Reshaping a nanobody against a bacterial HPt domain protein

Our target is a bacterial HPt domain-containing protein: MASLSSEPRITAPALDRPIDLVHLSRVAFGDRALEREVLGLFMRQSAIQLDRLKGARTAQTFGVAAHTLKGSALGIGAQHVAIIAAEAEALAGQHDTAEAFEVLARLEARVAESHLYISQLLAGGH

Our starting binder is a nanobody, numbered sequentially rather than by an antibody scheme: QVQLVESGGGLVQPGRSLRLSCAASGYIFSNSMMAWYRQAPGKQRELVASIFNPERIYYADSVKGRFTISRDNGKNTVYLQMNSLKPEDTAVYYCNVGAETYWGQGTQVTVSS

Here is the predicted structure of the unmutated complex.
């Protein structure tokens, strides 16, 4: 802990944000246009993979979609999505269980949160 | 500002049938996962059935073969057909969209001789 009484570590809102903006800036090299492009790509890719996950009828299809979504989320700093996608990936052999259906519903909620947040970021960039 | 309204509950004798409906209003993607949960007095809420599409459905073991979940995406409505009702099915039944994000008010089902 730093000795300063500033608030960078205590209730930092970034820990609760759907997208880690420091991570995003780093992977985009501080390029605002690139940041916007990768955010848009994530919105499209996460929607596609979530639909594949929700409709998956085999362990293979379920696992591949979960793995792909996890990777996409990690790449952009969507930690909350990445965490739940990893839980879904671990359940690929159990894709027809109550646990799998409940994880998918939680994942749907986290993806929706990230989409809303990203939409706000993109609108604010005007 | 999604609103979910359950209906179709009531008091019935064992062996009879009921059909629950859950009408959704507000904006909901047609491909959302929808579910029915139930909670009996003094017990935890349990997942009864969940549906994404007709080929992606979950049923709890206690209701398999007796209950059927379905949805009409054009009406944003999910249904639960409950056949061969037993006293153990007595509970408040809740409709849910987005896991724990949106819940209805519940509809009471009582199965008693």
């Amino acid at each position: 802990m730093a000795s300063l009484s500033s608030e960078p570590r205590i209730t930092a809102p970034a820990l609760d944000r759907p997208i880690d903006l420091v991570h995003l800036s780093r992977v985009a090299f501080g390029d605002r246009a690139l940041e916007r492009e990768v955010l848009g790509l994530f919105m499209r890719q996460s929607a596609i993979q979530l639909d594949r996950l929700k409709g998956a009828r085999t362990a293979q299809t379920f696992g591949v979609a979960a793995h792909t979504l996890k990777g996409s989320a990690l790449g952009i700093g969507a930690q909350h999505v990445a965490i739940i996608a990893a839980e879904a990936e671990a359940l690929a052999g159990q894709h027809d269980t109550a646990e799998a259906f409940e994880v998918l519903a939680r994942l749907e909620a986290r993806v929706a949160e990230s989409h809303l947040y990203i939409s706000q970021l993109l609108a604010g960039g005007h | 500002q999604v609103q979910l309204v359950e209906s179709g509950g009531g008091l019935v004798q064992p062996g009879r049938s009921l059909r629950l409906s859950c009408a959704a209003s507000g904006y909901i993607f047609s491909n959302s996962m929808m579910a029915w949960y139930r909670q009996a007095p003094g017990k935890q809420r349990e997942l009864v059935a969940s549906i994404f599409n007709p080929e992606r459905i979950y049923y709890a073991d206690s209701v398999k073969g007796r209950f059927t979940i379905s949805r009409d995406n054009g009406k944003n409505t999910v249904y639960l057909q409950m056949n061969s009702l037993k006293p153990e099915d007595t509970a408040v039944y809740y409709c849910n969209v987005g896991a724990e994000t949106y819940w209805g008010q519940g509809t009471q089902v009582t199965v008693s001789s």

The site is mostly helical, with target K54 and G55 on one stretch, A98 through E113 on another, and loops around R57 and D96 alongside. Every structure and binding outcome here comes from a prediction model, not an experiment. Each round makes swaps in the template, the best binder so far, and is compared with it.

Round 1. We swap N to R at position 31 in CDR1, plus S to V at 50 and R to M at 56 in CDR2. The result is a far poorer predicted binder, with no reliable pose. In the template, N31 hydrogen-bonds to target D51, S50 touches target F101, and R56 bonds to the target's backbone and pairs with its D96. Methionine cannot make those polar links, a plausible but unisolated cause.

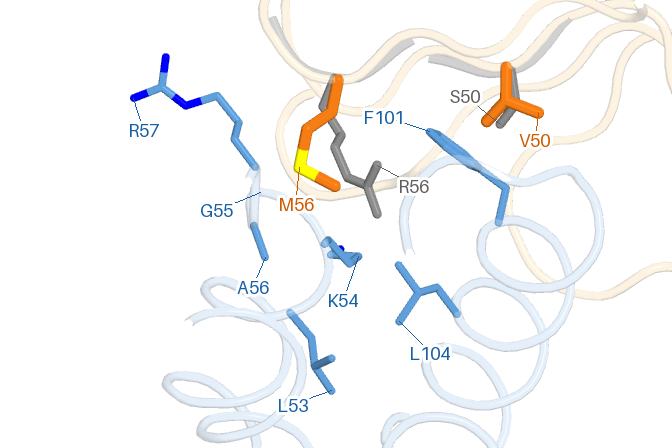
R to M at 56 and S to V at 50, overlaid on the template's pose near target K54, A56 and F101, with old side chains gray, new ones orange and target residues blue. Only one of the repeated predictions is pictured each time, with dashes for its possible hydrogen bonds; the text follows the consensus of the predictions, so the two can differ.

Round 2. Next come N to V at position 31 and Y to Q at 58, in CDR2. Predicted affinity decreases sharply, and the placement becomes uncertain. Valine has no side-chain hydrogen bond to offer target D51, and glutamine lacks the ring that lies against target T97, A98 and F101. Either loss could matter.

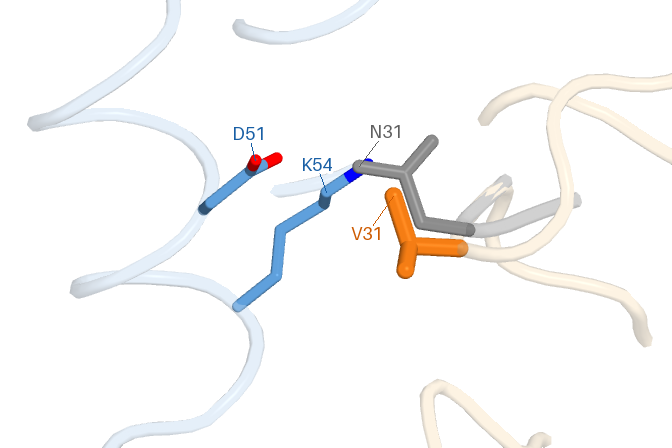
N to V at 31, overlaid on the template's pose beside target D51 and K54.

Round 3. We try F to D at position 52 in CDR2, alone. It comes out far behind in the prediction, without a trustworthy pose. The phenylalanine rests against target K54 and G55. Aspartate might seem a good partner for lysine, but this spot probably needs nonpolar cover for the lysine's hydrocarbon stem.

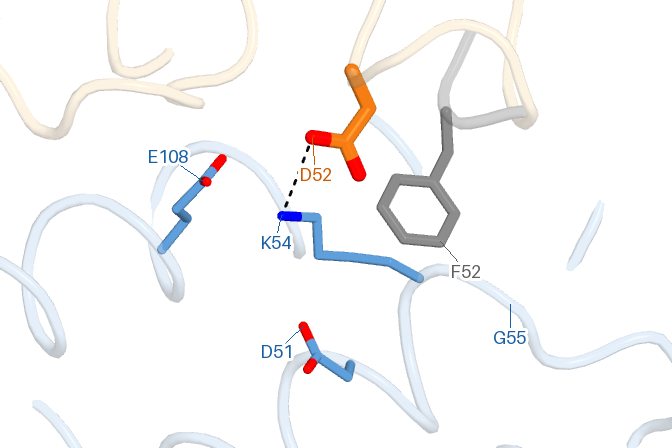
F to D at 52, with target D51, K54 and G55.

Round 4. Now it is N to Q at position 31, F to W at 52 and Y to I at 58. We expect a much weaker binder, and the model cannot settle on a pose. The longer amide may overshoot target D51, tryptophan may crowd target K54, and isoleucine may cover target F101 less well.

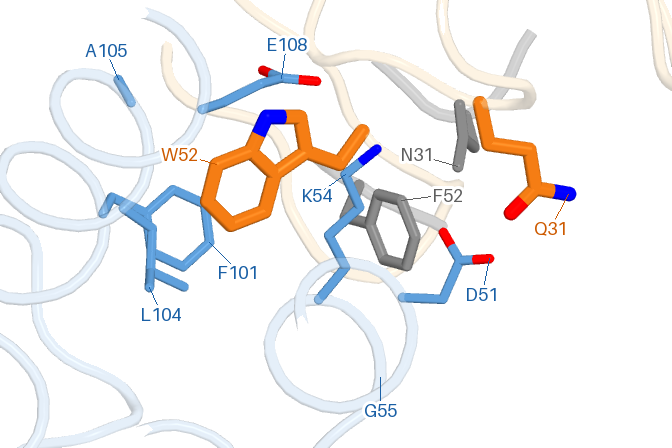
F to W at 52 and N to Q at 31, among target D51, K54 and F101.

Round 5. We combine S to G at position 32 in CDR1, R to Y at 56 and Y to N at 58. Predicted affinity decreases steeply, with no dependable docking. Binder S32 only grazes the target, so suspicion falls on losing the arginine's hydrogen bonds and the tyrosine's packing.

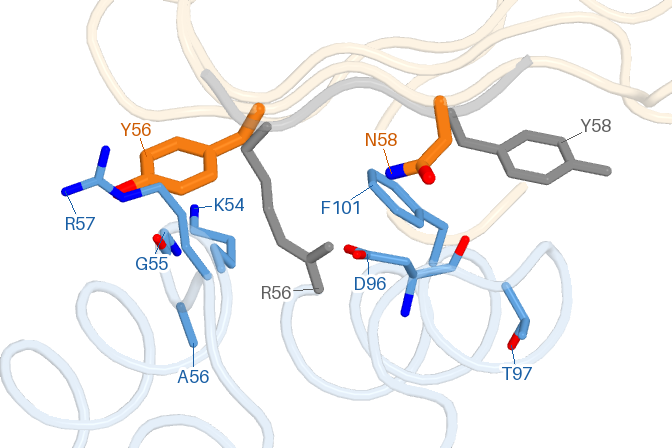
R to Y at 56 and Y to N at 58, overlaid on the template's pose near target D96, T97 and F101.

Round 6. The only swap is S to N at position 50. This is a much poorer predicted binder, with no convincing pose. The serine sits against target F101, and a larger polar amide probably fits badly beside that ring.

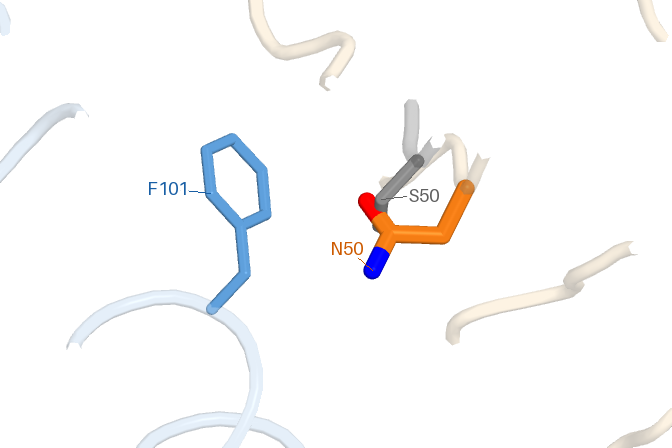
S to N at 50, next to target F101.

Round 7. We try F to I at position 52, alone. Predicted affinity increases. Isoleucine keeps the contact with target K54 and trades target G55 for F101, while binder R56 gains a hydrogen bond to the backbone of target L53. A compact, branched hydrophobe seems to nest better here. This becomes the template.

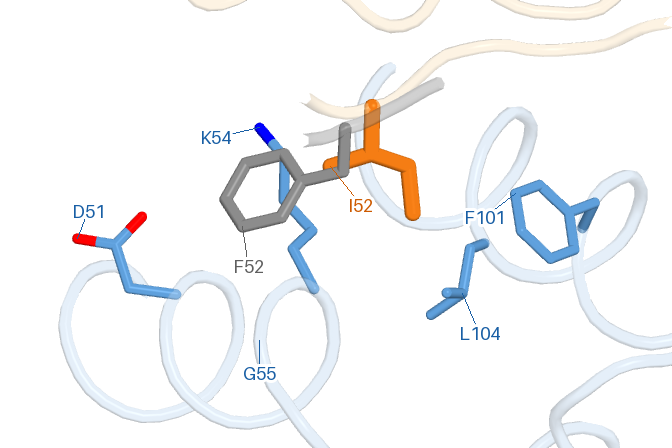
F to I at 52, with target K54, G55 and F101.

Round 8. We swap N to W at position 31, S to P at 50 and Y to R at 58. The variant falls far behind in the prediction, its pose unresolved. Tryptophan adds bulk where N31 makes a backbone hydrogen bond with target K54. Proline could distort the binder's strand, and arginine brings charge beside target F101.

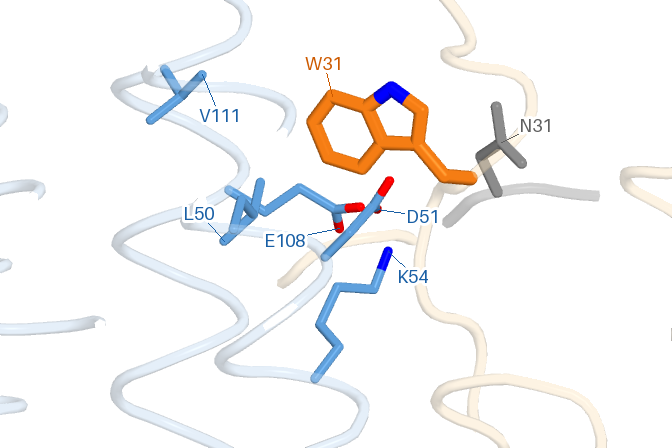
N to W at 31, near target D51, K54 and E108.

Round 9. Next are Y to S at position 58 and A to T at 99, in CDR3. This is expected to be a far weaker binder, and no pose is reliable. Serine probably leaves target T97, A98 and F101 uncovered, while threonine may crowd alanine's place against target A105 and R106.

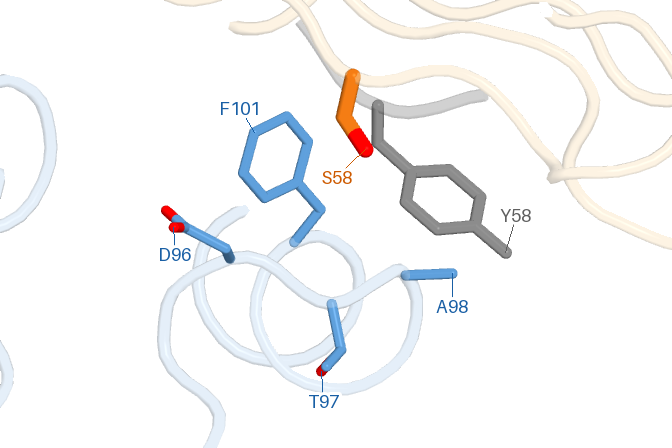
Y to S at 58, facing target T97, A98 and F101.

Round 10. We pair Y to K at position 58 with E to L at 100, in CDR3. Predicted affinity decreases greatly, and the binder's position is unclear. Binder E100 merely brushes target R106, so trading the well-packed ring for a flexible, charged chain is the likelier cause.

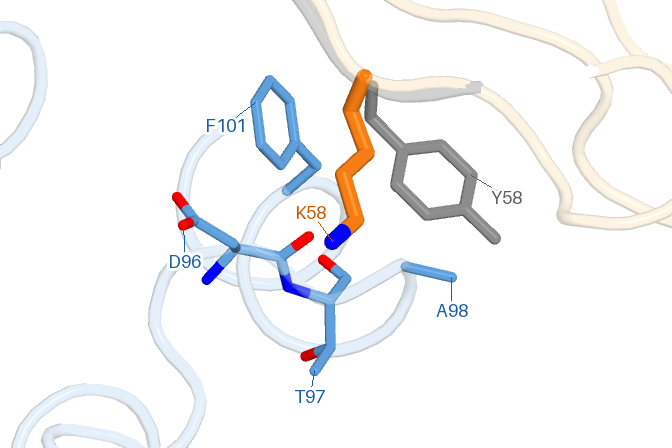
Y to K at 58, overlaid on the template's pose beside target T97, A98 and F101.

Round 11. We swap I to L at position 52, Y to L at 58 and A to T at 99. The design comes out far behind in the prediction. Binder L52 adds target L104, but L58 loses target T97, and T99 leaves target A105 and R106, just skimming A109. Although binder F29 gains packing, framework Y37 and L47 both lose target E102. The binder seems to shift, gaining at one edge and losing more at the other.

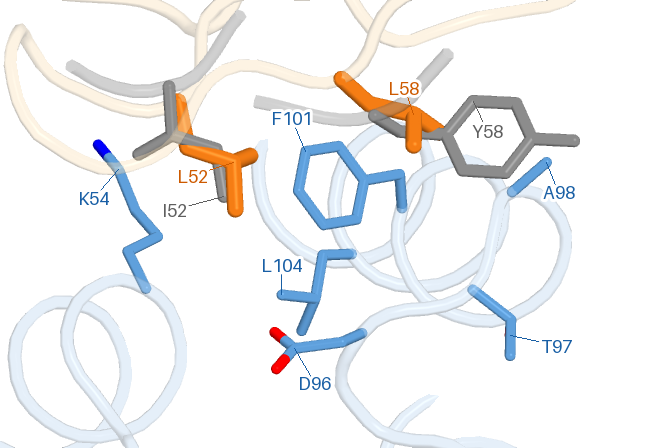
Y to L at 58 and I to L at 52, with target K54, F101 and L104.

Round 12. We try G to K at position 98 in CDR3, alone. Predicted affinity is essentially unchanged. Glycine grazes target A105 and A109, and lysine grazes target A109 and A112, apparently adding little. We keep the template.

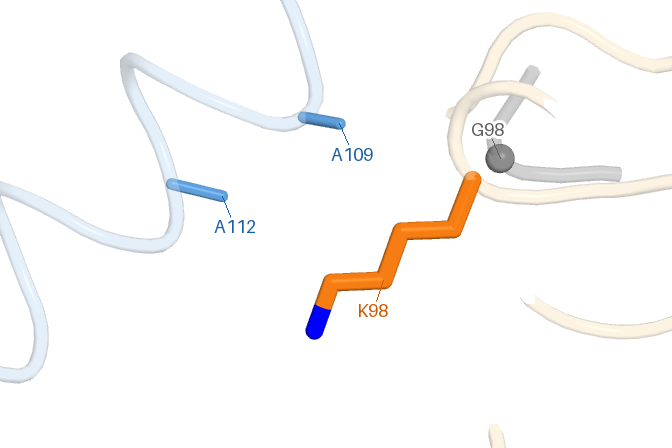
G to K at 98, beside target A109 and A112.

Round 13. Now come S to T at position 32 and T to L at 101, in CDR3. This is a better predicted binder. Binder T32 hydrogen-bonds to target E108, which serine only brushed. Binder L101 lies against target R106 and R110, presumably along their nonpolar stems, where threonine had no lasting contact. Binder F29 also gains packing, though N31 and R56 give up some contacts. Either swap may be responsible, and both enter the template.

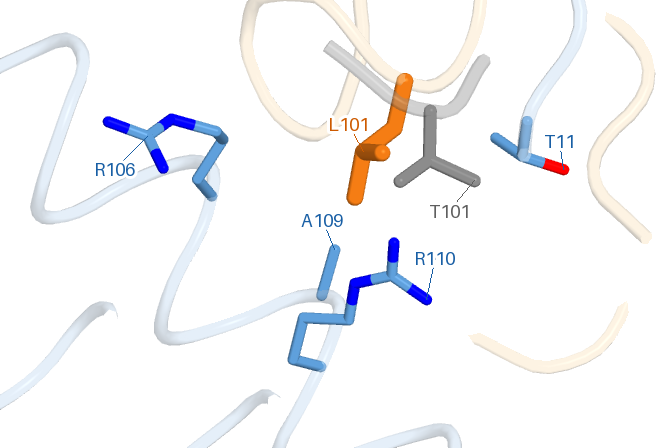
T to L at 101 near target R106, A109 and R110, with the earlier binder overlaid on the new pose.

Round 14. We combine M to V at position 33 in CDR1, G to K at 98 and E to D at 100. The design comes out ahead in the prediction. Binder V33 gives up target F101 but keeps L104, A105 and E108. Binder K98 now rests on target E108 and A109, and D100 forms a salt bridge with target R110. Binder N31 regains hydrogen bonds to target D51 and K54, while F29 loses its packing. Shorter side chains may let the loops seat differently, but credit belongs to the set, which we carry forward.

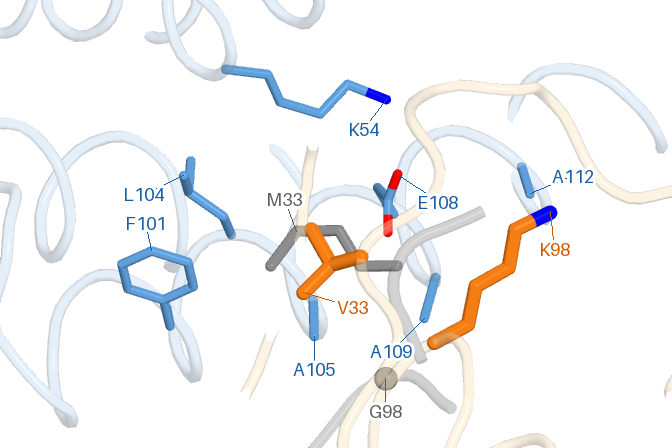
M to V at 33 and G to K at 98, with target L104, A105, E108 and A109.

Round 15. Within CDR2 we swap N to D at position 53, R to Y at 56 and Y to P at 58. We expect a much weaker binder, and get no credible pose. Binder N53 hardly meets the target, but R56 bonds to the backbone of target L53, K54, A56 and H95. Tyrosine is unlikely to reproduce that network, and proline removes the aromatic packing at 58.

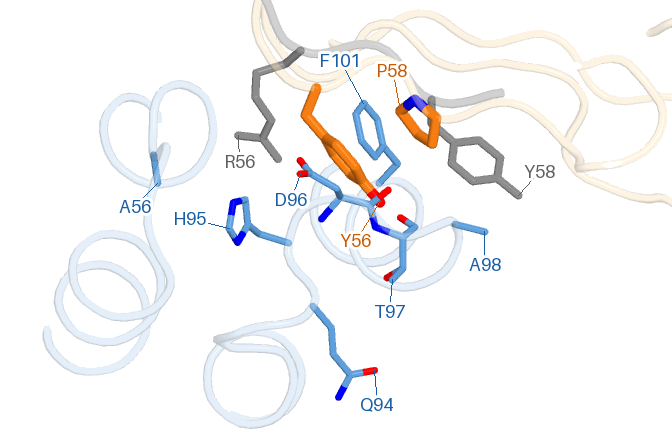
R to Y at 56 and Y to P at 58, overlaid on the template's pose near target A56, H95 and F101.

Round 16. We swap Y to L at position 58 and L to M at 101. Predicted affinity decreases. Binder L58 still touches target T97, A98 and F101, and M101 keeps target A109, so these contacts do not explain the drop. However, framework Y37 and L47 lose target E102, as in round 11, hinting that the tyrosine helps seat the framework.

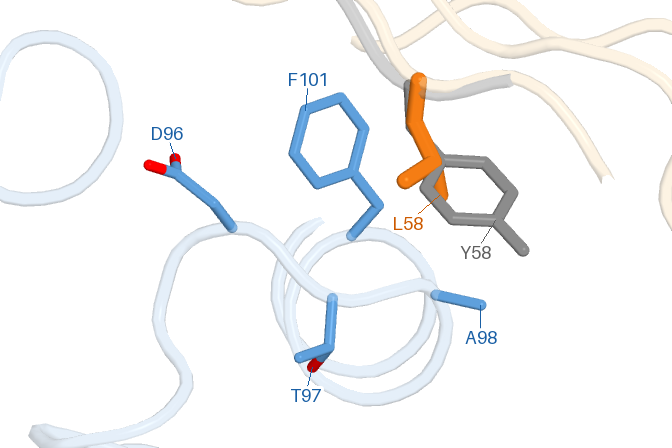
Y to L at 58, against target T97, A98 and F101.

The best design is the round 14 template, a far better predicted binder than the start, with a confidently modelled interface. It carries T32, V33, I52, K98, D100 and L101.

Its sequence is: QVQLVESGGGLVQPGRSLRLSCAASGYIFSNTVMAWYRQAPGKQRELVASIINPERIYYADSVKGRFTISRDNGKNTVYLQMNSLKPEDTAVYYCNVKADLYWGQGTQVTVSS

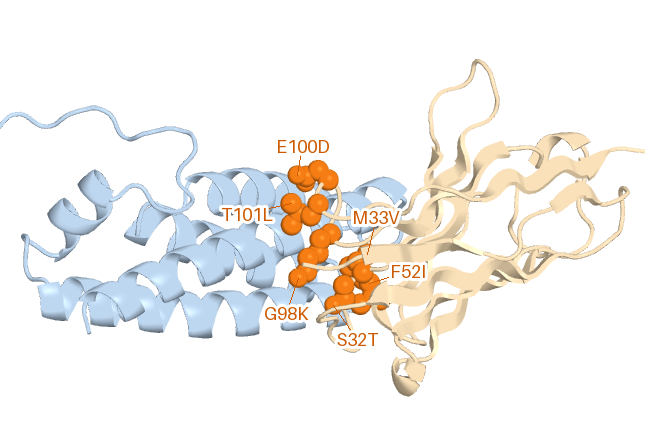
The whole final complex, with the target pale blue, the binder pale orange and side chains that differ from the start as orange spheres.

So what does this target want? Around its K54 and F101, the predictions favor a small residue at binder position 50, isoleucine at 52 and tyrosine at 58. They favor polar anchors too: binder R56 against the target's backbone, N31 at target D51 and K54, and framework Y37 at target E102, with L47 packing alongside. Along the target's helix from L104 to R110, they favor compact V33 and A99, together with T32, K98, an acidic D100 and a nonpolar L101.

The clearest things to avoid are aspartate at binder position 52 and asparagine at 50, each heavily penalized in the predictions on its own. Every design replacing N31, R56, Y58 or A99 also falls behind, though always alongside other swaps, so keeping them is prudent rather than proven.